The target is an acyl carrier protein from Bacillota, a small acidic protein of the kind that carries growing acyl chains during fatty acid synthesis. The site is a mostly helical surface where hydrophobic side chains sit among aspartates and glutamates.

Target sequence: MTTFERVKNIIVDSLSCDADQVTLEANLKEDLDADSLEAVELIMAIEDEFGIEIPDEVSTTISTVQQIVDYIDQNA

The starting binder is a nanobody (VHH): QVQLVESGGGLVQAGGSLRLSCAASGLTFPPNLMGWFRQAPGKEREFVAAISIGGSTRYADSVKGRFTISRDNSKNTQYLQMNSLKPEDTAVYYCAAGQRTPDPSGLYVVYWGQGTQVTVSS

The predicted pose of the binder on its target:
Amino acid sequence: MTTFERVKNIIVDSLSCDADQVTLEANLKEDLDADSLEAVELIMAIEDEFGIEIPDEVSTTISTVQQIVDYIDQNA
Amino acid sequence: QVQLVESGGGLVQAGGSLRLSCAASGLTFPPNLMGWFRQAPGKEREFVAAISIGGSTRYADSVKGRFTISRDNSKNTQYLQMNSLKPEDTAVYYCAAGQRTPDPSGLYVVYWGQGTQVTVSS
């Protein structure tokens, strides 16, 4: 599975959103209606799935699915 | 019906400590994630700390090393130990809990408390 496909599965599970809504361009809060706690849960789930650490400084700058995928591809 | 009740807030001198508690009632299963956010006047609510059901933790950079989050799953209660408090920590602290429903819909629901005031004087 691609990085995007793996991330998409986590987002659908974490945010209770339709899979069709999860595009690379989707904004977590504005397009996918992520609550602030859900965003934290998603970050922690990403860390566990990919065996990486996402610093708080980085996680606060992430707003789109593409940014998550790019971070993973650069750090996993 | 689920309720989260914060306690332990108050006035403390800089360098002091406080311990916040948040009890969740009305849950049949432990929350998947519990955490704390805070909001100072005129600012947006910001993340403070979170702890998963498995015990993994995450902290905001501004509190790392000074605050410790913990949870007691048997009581559905989380705690935030706040040490070396600074005036910049002054805010209303909100507890939150997230839980996936056990039915086939699998909805993730987030619950929020009403907040407890923490004031750190210099």
């Amino acid at each position: 599975m691609t990085t995007f496909e793996r991330v998409k599965n986590i987002i659908v599970d974490s945010l209770s959103c339709d899979a069709d809504q999860v595009t690379l361009e989707a904004n977590l809060k504005e397009d996918l209606d992520a609550d602030s706690l859900e965003a934290v849960e998603l970050i922690m789930a990403i860390e566990d799935e990919f065996g990486i650490e996402i610093p708080d400084e980085v996680s606060t700058t992430i707003s789109t699915v593409q940014q998550i995928v790019d971070y993973i591809d650069q750090n996993a | 019906q689920v309720q989260l009740v914060e306690s332990g807030g108050g006035l403390v001198q800089a360098g002091g400590s406080l311990r916040l508690s948040c009890a969740a009632s009305g849950l049949t299963f432990p929350p998947n994630l519990m955490g704390w956010f805070r909001q100072a006047p005129g600012k947006e609510r910001e993340f403070v700390a979170a702890i998963s059901i498995g015990g993994s933790t995450r902290y905001a950079d501004s509190v790392k090393g000074r605050f410790t989050i913990s949870r007691d799953n048997s009581k559905n209660t989380q705690y935030l130990q706040m040490n070396s408090l600074k005036p910049e920590d002054t805010a209303v602290y909100y507890c939150a809990a997230g839980q996936r429903t056990p039915d086939p819909s699998g909805l993730y629901v987030v619950y929020w408390g009403q907040g407890t005031q923490v004031t750190v004087s210099s």

Numbering runs sequentially along each chain, without an antibody scheme. All the structures and outcomes here are computed predictions of binding, and none has been measured.

In the starting model, the binder's Leu33, Phe37, Phe47, Ala96 and Val110 cover a patch built around the target's Leu37, Val40 and Met44. Binder Arg58 reaches target Glu47, while binder Tyr108 and Trp112 meet other acidic residues. This design is the current lead until a mutant outperforms it and takes its place.

Leu33Val, in CDR1, underperforms the starting design in silico. Leucine rests against the target's Leu37, Val40, Glu41 and Met44, whereas valine reaches only Leu37 and Glu41. A backbone hydrogen bond from binder Asp61 to target Asp56 also goes. Both side chains are hydrophobic, so valine's shorter reach is the likely problem.

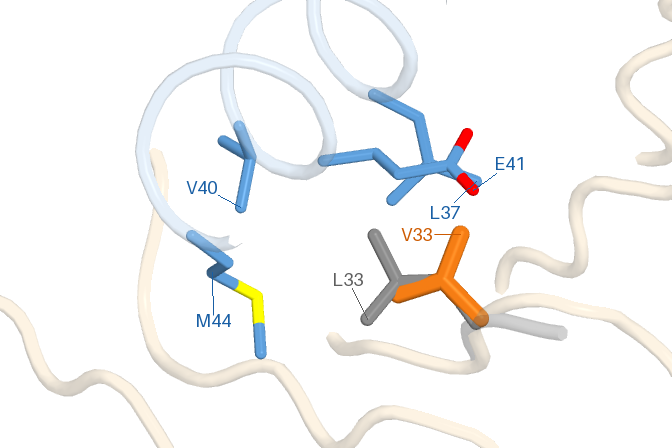
Leu33Val, with the old side chain in gray, the new one in orange, and target Leu37, Val40, Glu41 and Met44 in blue. These views use one predicted model apiece and draw its polar contacts as dashes; a bond that most other predictions lack is treated as absent in the text.

Ala50Ile and Arg58Phe, made together in CDR2, underperform by a wide margin. In the current lead, Ala50 only grazes target Val40 and Met44. Arg58 lies against the target's Met44, forms a salt bridge with Glu47, and hydrogen-bonds to Ser59 and the Ile54 backbone. The mutant cannot be placed reliably on the target. Phenylalanine lacks arginine's polar groups and isoleucine may crowd the interface, but their effects can't be separated here.

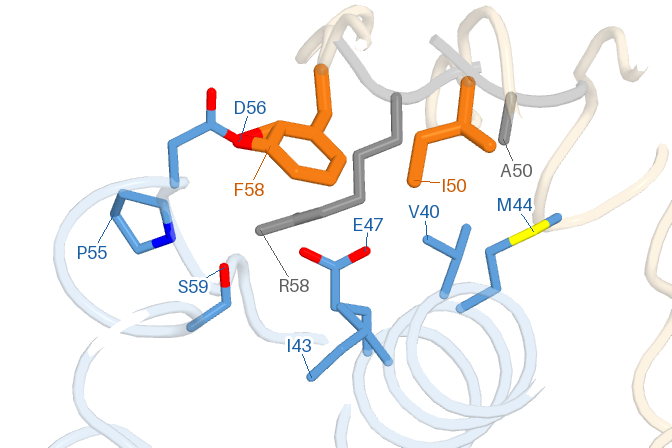
Arg58Phe and Ala50Ile, with target Val40, Ile43, Met44, Glu47, Pro55, Asp56 and Ser59.

Arg58Gln alone also underperforms heavily, again without a dependable binding geometry. Glutamine can donate hydrogen bonds, but it is shorter and uncharged. It probably cannot link the target's Glu47, Ile54 and Ser59 as arginine does.

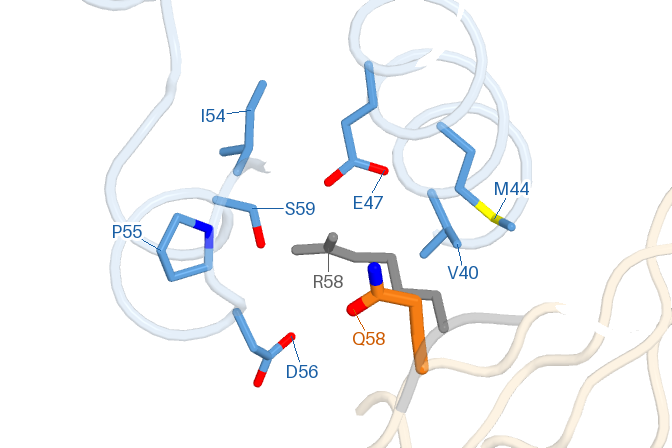
Arg58Gln, with target Val40, Met44, Glu47, Ile54, Pro55, Asp56 and Ser59.

In CDR3, Arg100Thr comes out about level with the current lead. Arginine's hydrogen bond to the backbone of target Asp13 disappears, and threonine makes no lasting contact in its place. That bond seems to contribute little, although the tie leaves Arg100 in the design.

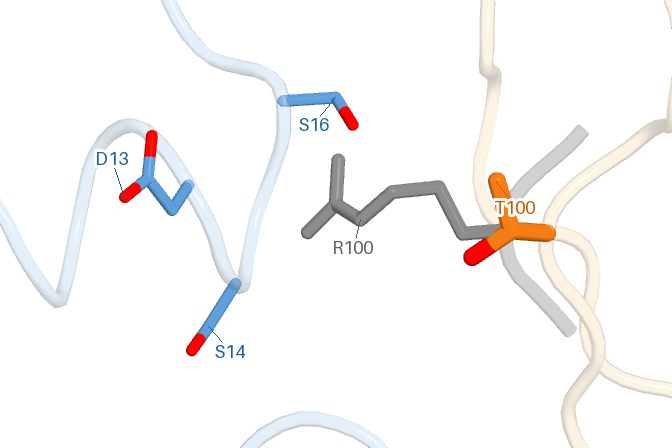
Arg100Thr beside target Asp13, Ser14 and Ser16.

Tyr108Lys, also in CDR3, outperforms the current lead in silico. Tyrosine lies against the target's Glu38 and Glu41 and uses its backbone to hydrogen-bond to Ser16. Lysine forms salt bridges with both glutamates and a hydrogen bond to the target's Ser14 backbone. A flexible cation plausibly suits this acidic spot better than an aromatic ring, even though binder Leu33 loses touch with target Val40. Lys108 is carried forward.

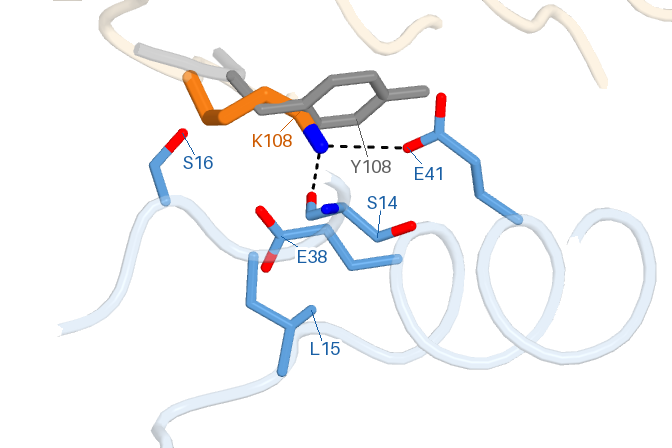
Tyr108Lys among target Ser14, Leu15, Ser16, Glu38 and Glu41.

Repeated on this new background, Leu33Val underperforms severely. Leucine still touches target Leu37, Glu41 and Met44, but valine holds none of them consistently. The binder shifts on the target, and its Ala96 comes away from target Leu37. Shortening this side chain has now hurt in two backgrounds, which suggests that leucine helps seat the binder.

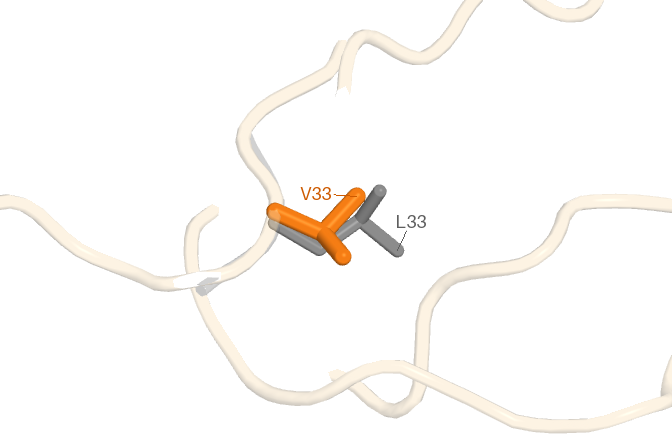
Leu33Val, with the old binder laid onto the new pose and no target residue near enough to draw.

The CDR2 change Thr57Ser makes no appreciable difference in silico and is not kept. Either residue just brushes target Met44, so threonine's extra methyl group appears to do little for the interface.

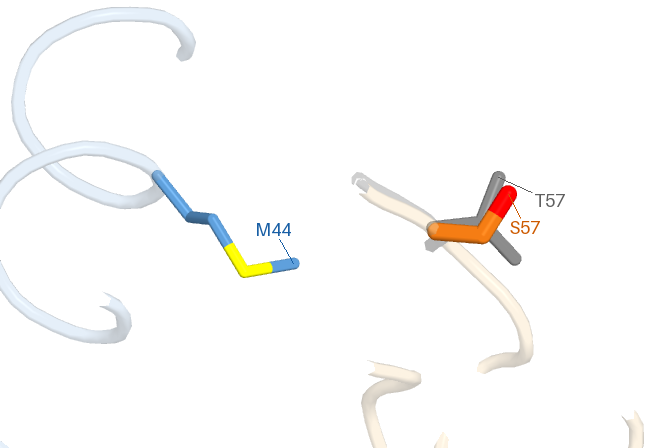
Thr57Ser next to target Met44.

With Leu33Tyr, the design greatly underperforms the current lead. Leucine's fit against target Leu37, Glu41 and Met44 gives way to a complex too uncertain to interpret. A rigid ring tipped with a hydroxyl may simply be too much for this space.

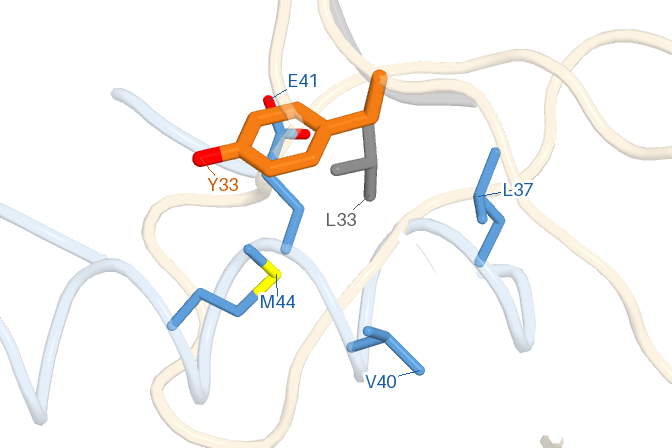
Leu33Tyr laid onto the earlier design's pose, with target Leu37, Val40, Glu41 and Met44.

Leu33Lys likewise underperforms by a long way, and no trustworthy arrangement emerges. Target Glu41 might look like a partner for lysine, but the leucine also touches target Leu37 and Met44. Burying a charge against those hydrophobic residues probably costs more than a salt bridge could return.

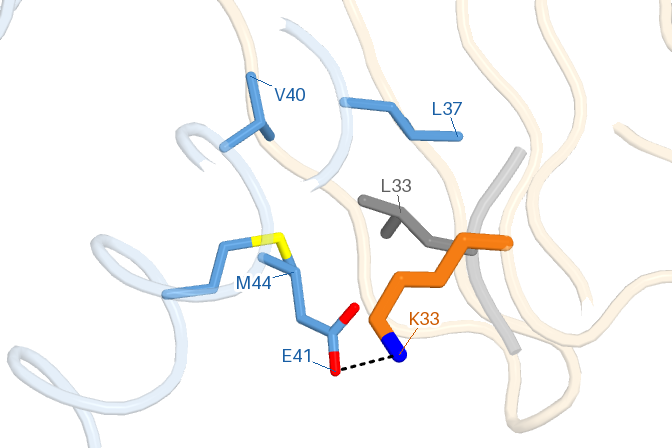
Leu33Lys, with target Leu37, Val40, Glu41 and Met44.

One position along CDR1, Met34Trp outperforms the current lead and is carried forward. Methionine has no persistent contact with the target, and tryptophan only skims target Leu37. Elsewhere, binder Arg100 now rests against target Asp13. These small differences don't really explain the gain, though an indirect effect on loop shape is possible.

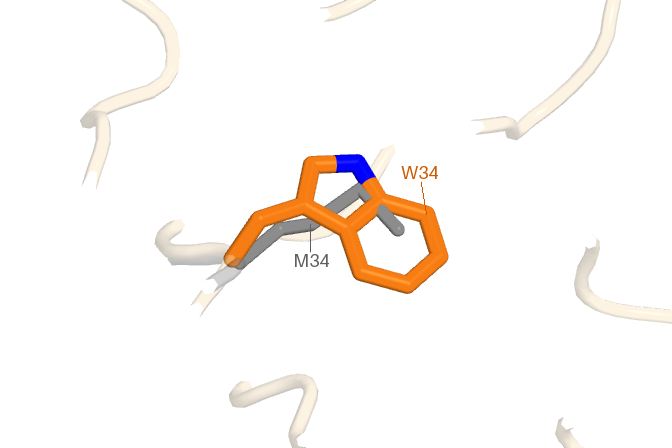
Met34Trp, with no target residue close enough to be drawn.

The double mutant Arg58His plus Lys108Thr strongly underperforms in silico. Histidine keeps the contact with the target's Met44 but gives up the Glu47 salt bridge and the hydrogen bonds to Ile54 and Ser59. Lys108, which in the current lead touches target Ser14 and pairs with Glu41, becomes a threonine bonded to the Ser14 backbone. Both changes remove a positive charge facing an acidic surface. The earlier Arg58Gln result makes position 58 a likely contributor, without clearing position 108.

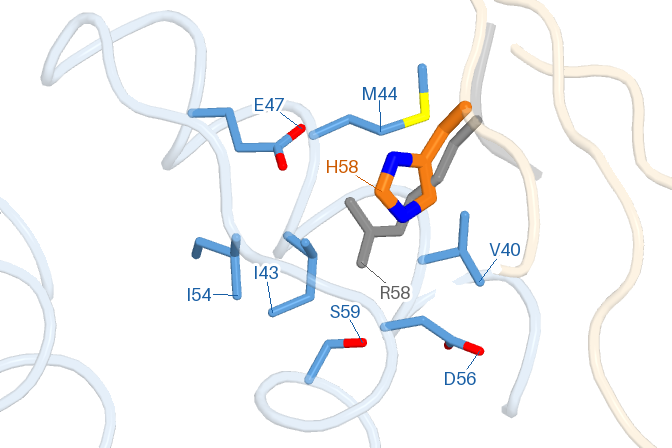
Arg58His, with target Val40, Ile43, Met44, Glu47, Ile54, Asp56 and Ser59.

Together, Ser56Glu in CDR2 and Gly98Lys in CDR3 outperform the current lead. Glycine hardly reaches target Leu37, while Lys98 lies along the target's Glu38 and Glu41, forms salt bridges with both, and hydrogen-bonds to the Ser14 backbone. Position 56 trades a faint contact with target Met44 for a place near target Asp48, where the like charges would ordinarily repel.

The rest of the binder adjusts as well. Arg58 gains contact with target Ile43, Ala96 leaves target Leu37, Arg100 stops resting on target Asp13, and Lys108 loses its salt bridge to target Glu41. It is tempting to credit the new lysine, but this mutant does not isolate either change. Both are carried forward.

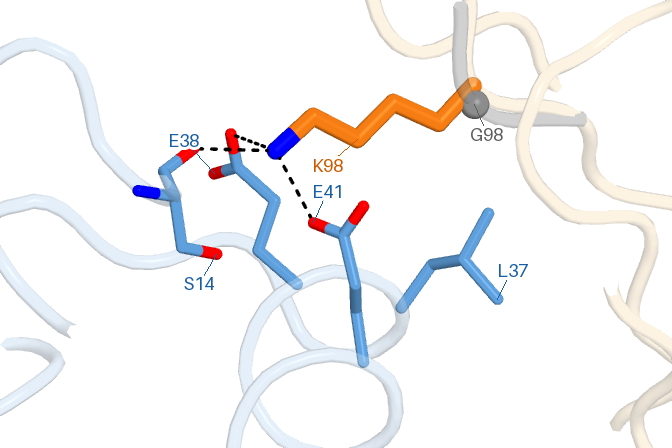
Gly98Lys beside target Ser14, Leu37, Glu38 and Glu41.

Lys98Asn combined with Val110His, both in CDR3, underperforms by a large amount. Asparagine touches target Leu37 in place of lysine's links to Ser14, Glu38 and Glu41. Val110 sits against the target's Asp35, Leu37 and Glu38, and histidine loses Leu37 while adding a hydrogen bond to Asp35. Binder Trp112, meanwhile, loses both its packing and its hydrogen bond with that aspartate. Either change could be responsible.

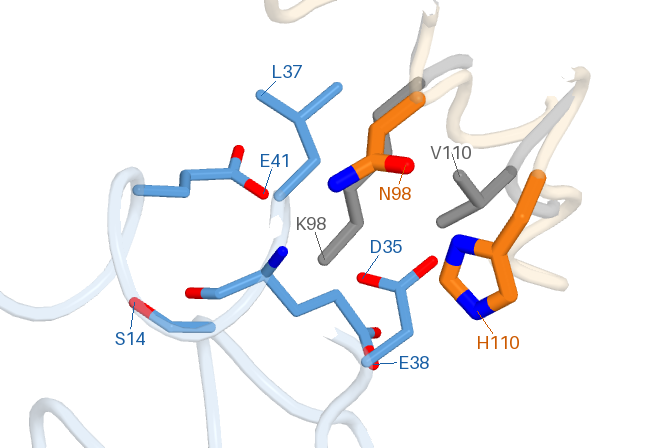
Lys98Asn and Val110His, with target Ser14, Asp35, Leu37, Glu38 and Glu41.

Back in CDR1, Gly35Tyr underperforms the current lead drastically. The glycine sits just within reach of target Leu37, and with tyrosine the model finds no convincing way to dock the binder. The absence of a side chain here probably leaves room for that leucine.

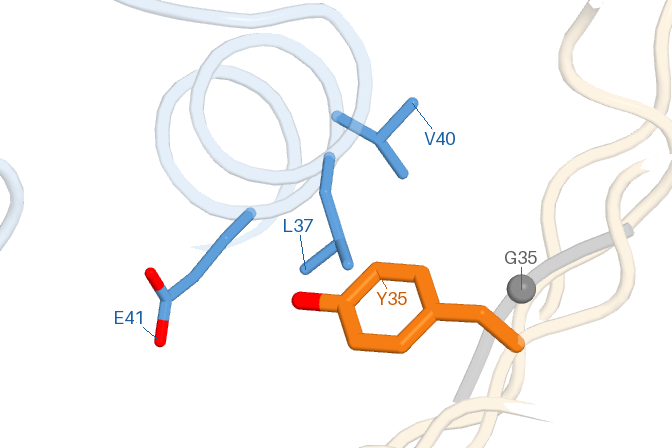
Gly35Tyr, with target Leu37, Val40 and Glu41.

The Ala50Glu mutant also underperforms badly in silico. Alanine lightly touches target Val40 and Met44, whereas the mutant has no reliable placement. Glutamate would bring bulk and charge to a hydrophobic spot on an already acidic target, and either could account for the result.

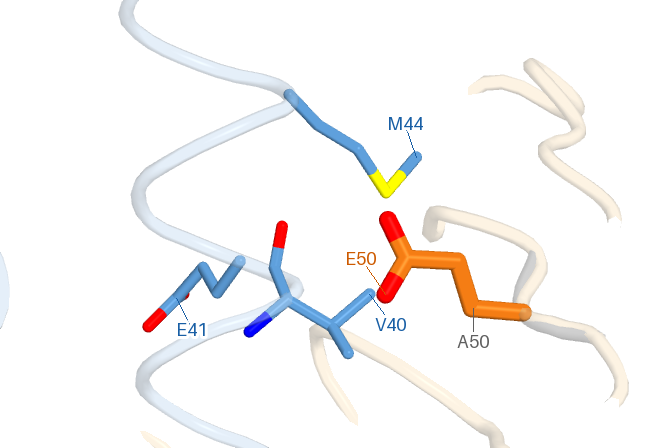
Ala50Glu laid onto the earlier design's pose, with target Val40, Glu41 and Met44.

Val110Phe on its own underperforms by a wide margin. Like histidine, phenylalanine stays against the target's Asp35 and Glu38 but loses Leu37. Binder Lys98 also parts from target Glu38, and binder Trp112 loses its hydrogen bond to target Asp35. Being hydrophobic is apparently not enough here, as the larger ring seems to displace neighboring contacts.

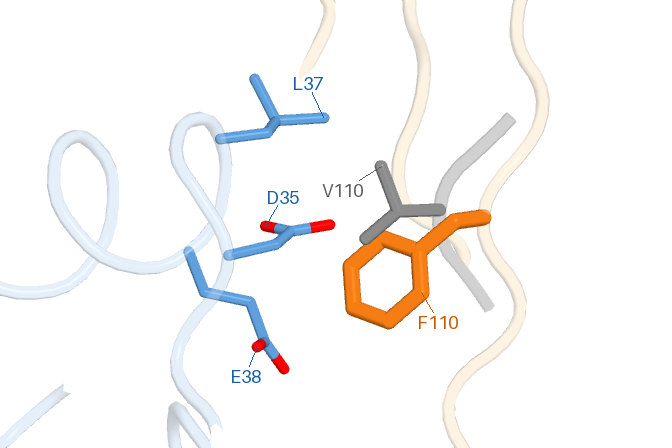
Val110Phe, with target Asp35, Leu37 and Glu38.

The charge reversal Lys98Asp roughly matches the current lead in silico. Lysine's salt bridges and hydrogen bond are gone, and aspartate touches target Leu37 while sitting near the like-charged Glu41. Binder Arg58 also loses target Ile43, and binder Asp61 comes close to target Glu57. However, binder Lys108 regains its salt bridge with target Glu41, and binder Ala96 returns to target Leu37, which may compensate. Lys98 stays, but this tie shows that the prediction does not depend on its salt bridges.

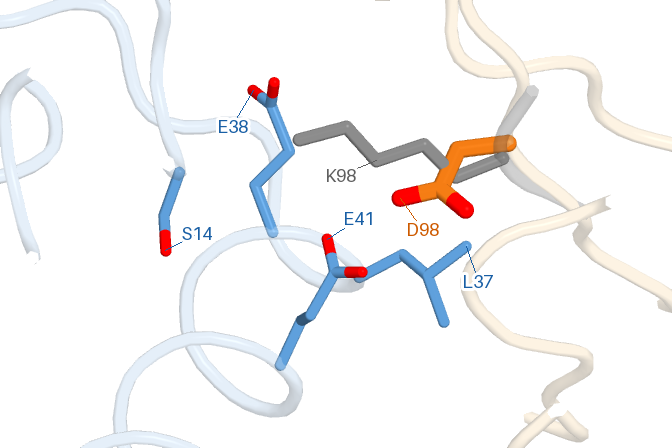
Lys98Asp beside target Ser14, Leu37, Glu38 and Glu41.

Lys108His performs about as well as the current lead and is not adopted. With Lys98 engaging the glutamates, Lys108 only hydrogen-bonds to the backbone of target Asp13. Histidine bonds instead to the target's Ser16 and the Ser14 backbone, and binder Arg100 picks up a salt bridge with target Glu41. A charge at 108 seems dispensable when other basic residues cover this patch.

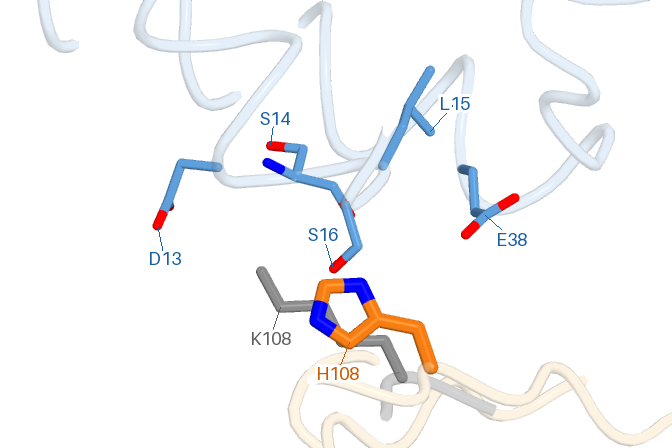
Lys108His among target Asp13, Ser14, Leu15, Ser16 and Glu38.

Pairing Ala97Val with Val110Ala in CDR3 gives a mutant that underperforms sharply. Position 97 only brushes target Leu37 before and after. Alanine at 110 keeps just a faint touch on the target's Asp35 and Leu37 and no longer reaches Glu38. Binder Trp112 leaves target Asp35 for Leu37, while binder Ala96 regains that leucine and binder Lys108 pairs with target Glu41 again. Lost packing at 110 is the likelier cause, though the two changes are not tested separately.

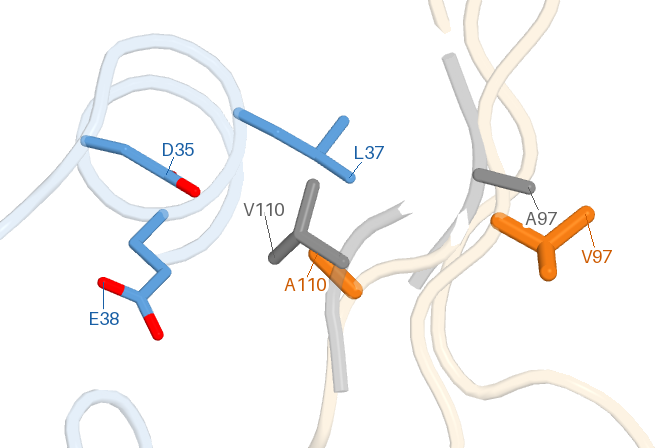
Val110Ala and Ala97Val, with target Asp35, Leu37 and Glu38.

The best design overall carries Met34Trp, Ser56Glu, Gly98Lys and Tyr108Lys. It far outperforms the starting nanobody in silico, and its interface is predicted with confidence.

Final sequence: QVQLVESGGGLVQAGGSLRLSCAASGLTFPPNLWGWFRQAPGKEREFVAAISIGGETRYADSVKGRFTISRDNSKNTQYLQMNSLKPEDTAVYYCAAKQRTPDPSGLKVVYWGQGTQVTVSS

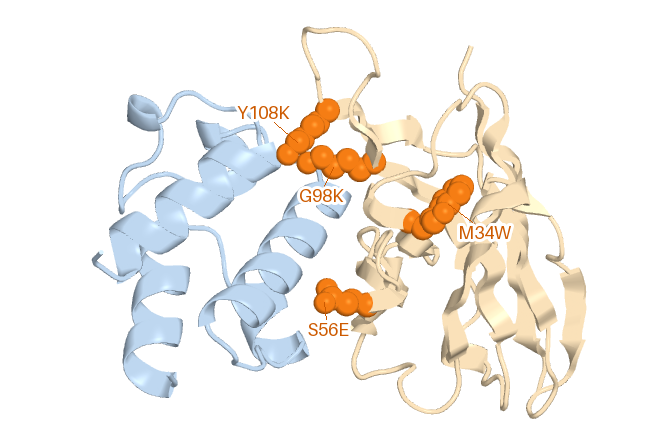
The whole final complex, with the target in pale blue, the binder in pale orange, and the side chains that differ from the start as orange spheres.

Against this target, the predictions favor a closely fitted hydrophobic center with positive charge around it. The center calls for leucine at binder position 33, against target Leu37 and Met44, and valine at 110, against target Asp35, Leu37 and Glu38. The binder's framework residues Phe37, Phe47, Asp61 and Trp112 add contacts, though none is varied here. The clearest polar preference is arginine at 58, which joins the target's Glu47, Ile54 and Ser59.

The predictions also favor a basic CDR3 residue within reach of target Glu38 and Glu41, a job that positions 98 and 108 seem able to share. Tryptophan at 34 helps for unclear reasons, the separate value of binder Glu56 is unknown, and positions 57 and 100 tolerate the changes tried. The things to avoid are replacing Arg58, putting a shorter, aromatic or charged residue at 33, putting a ring at 110 (or, probably, trimming it), and filling the small positions 35 and 50 with bulky or acidic side chains.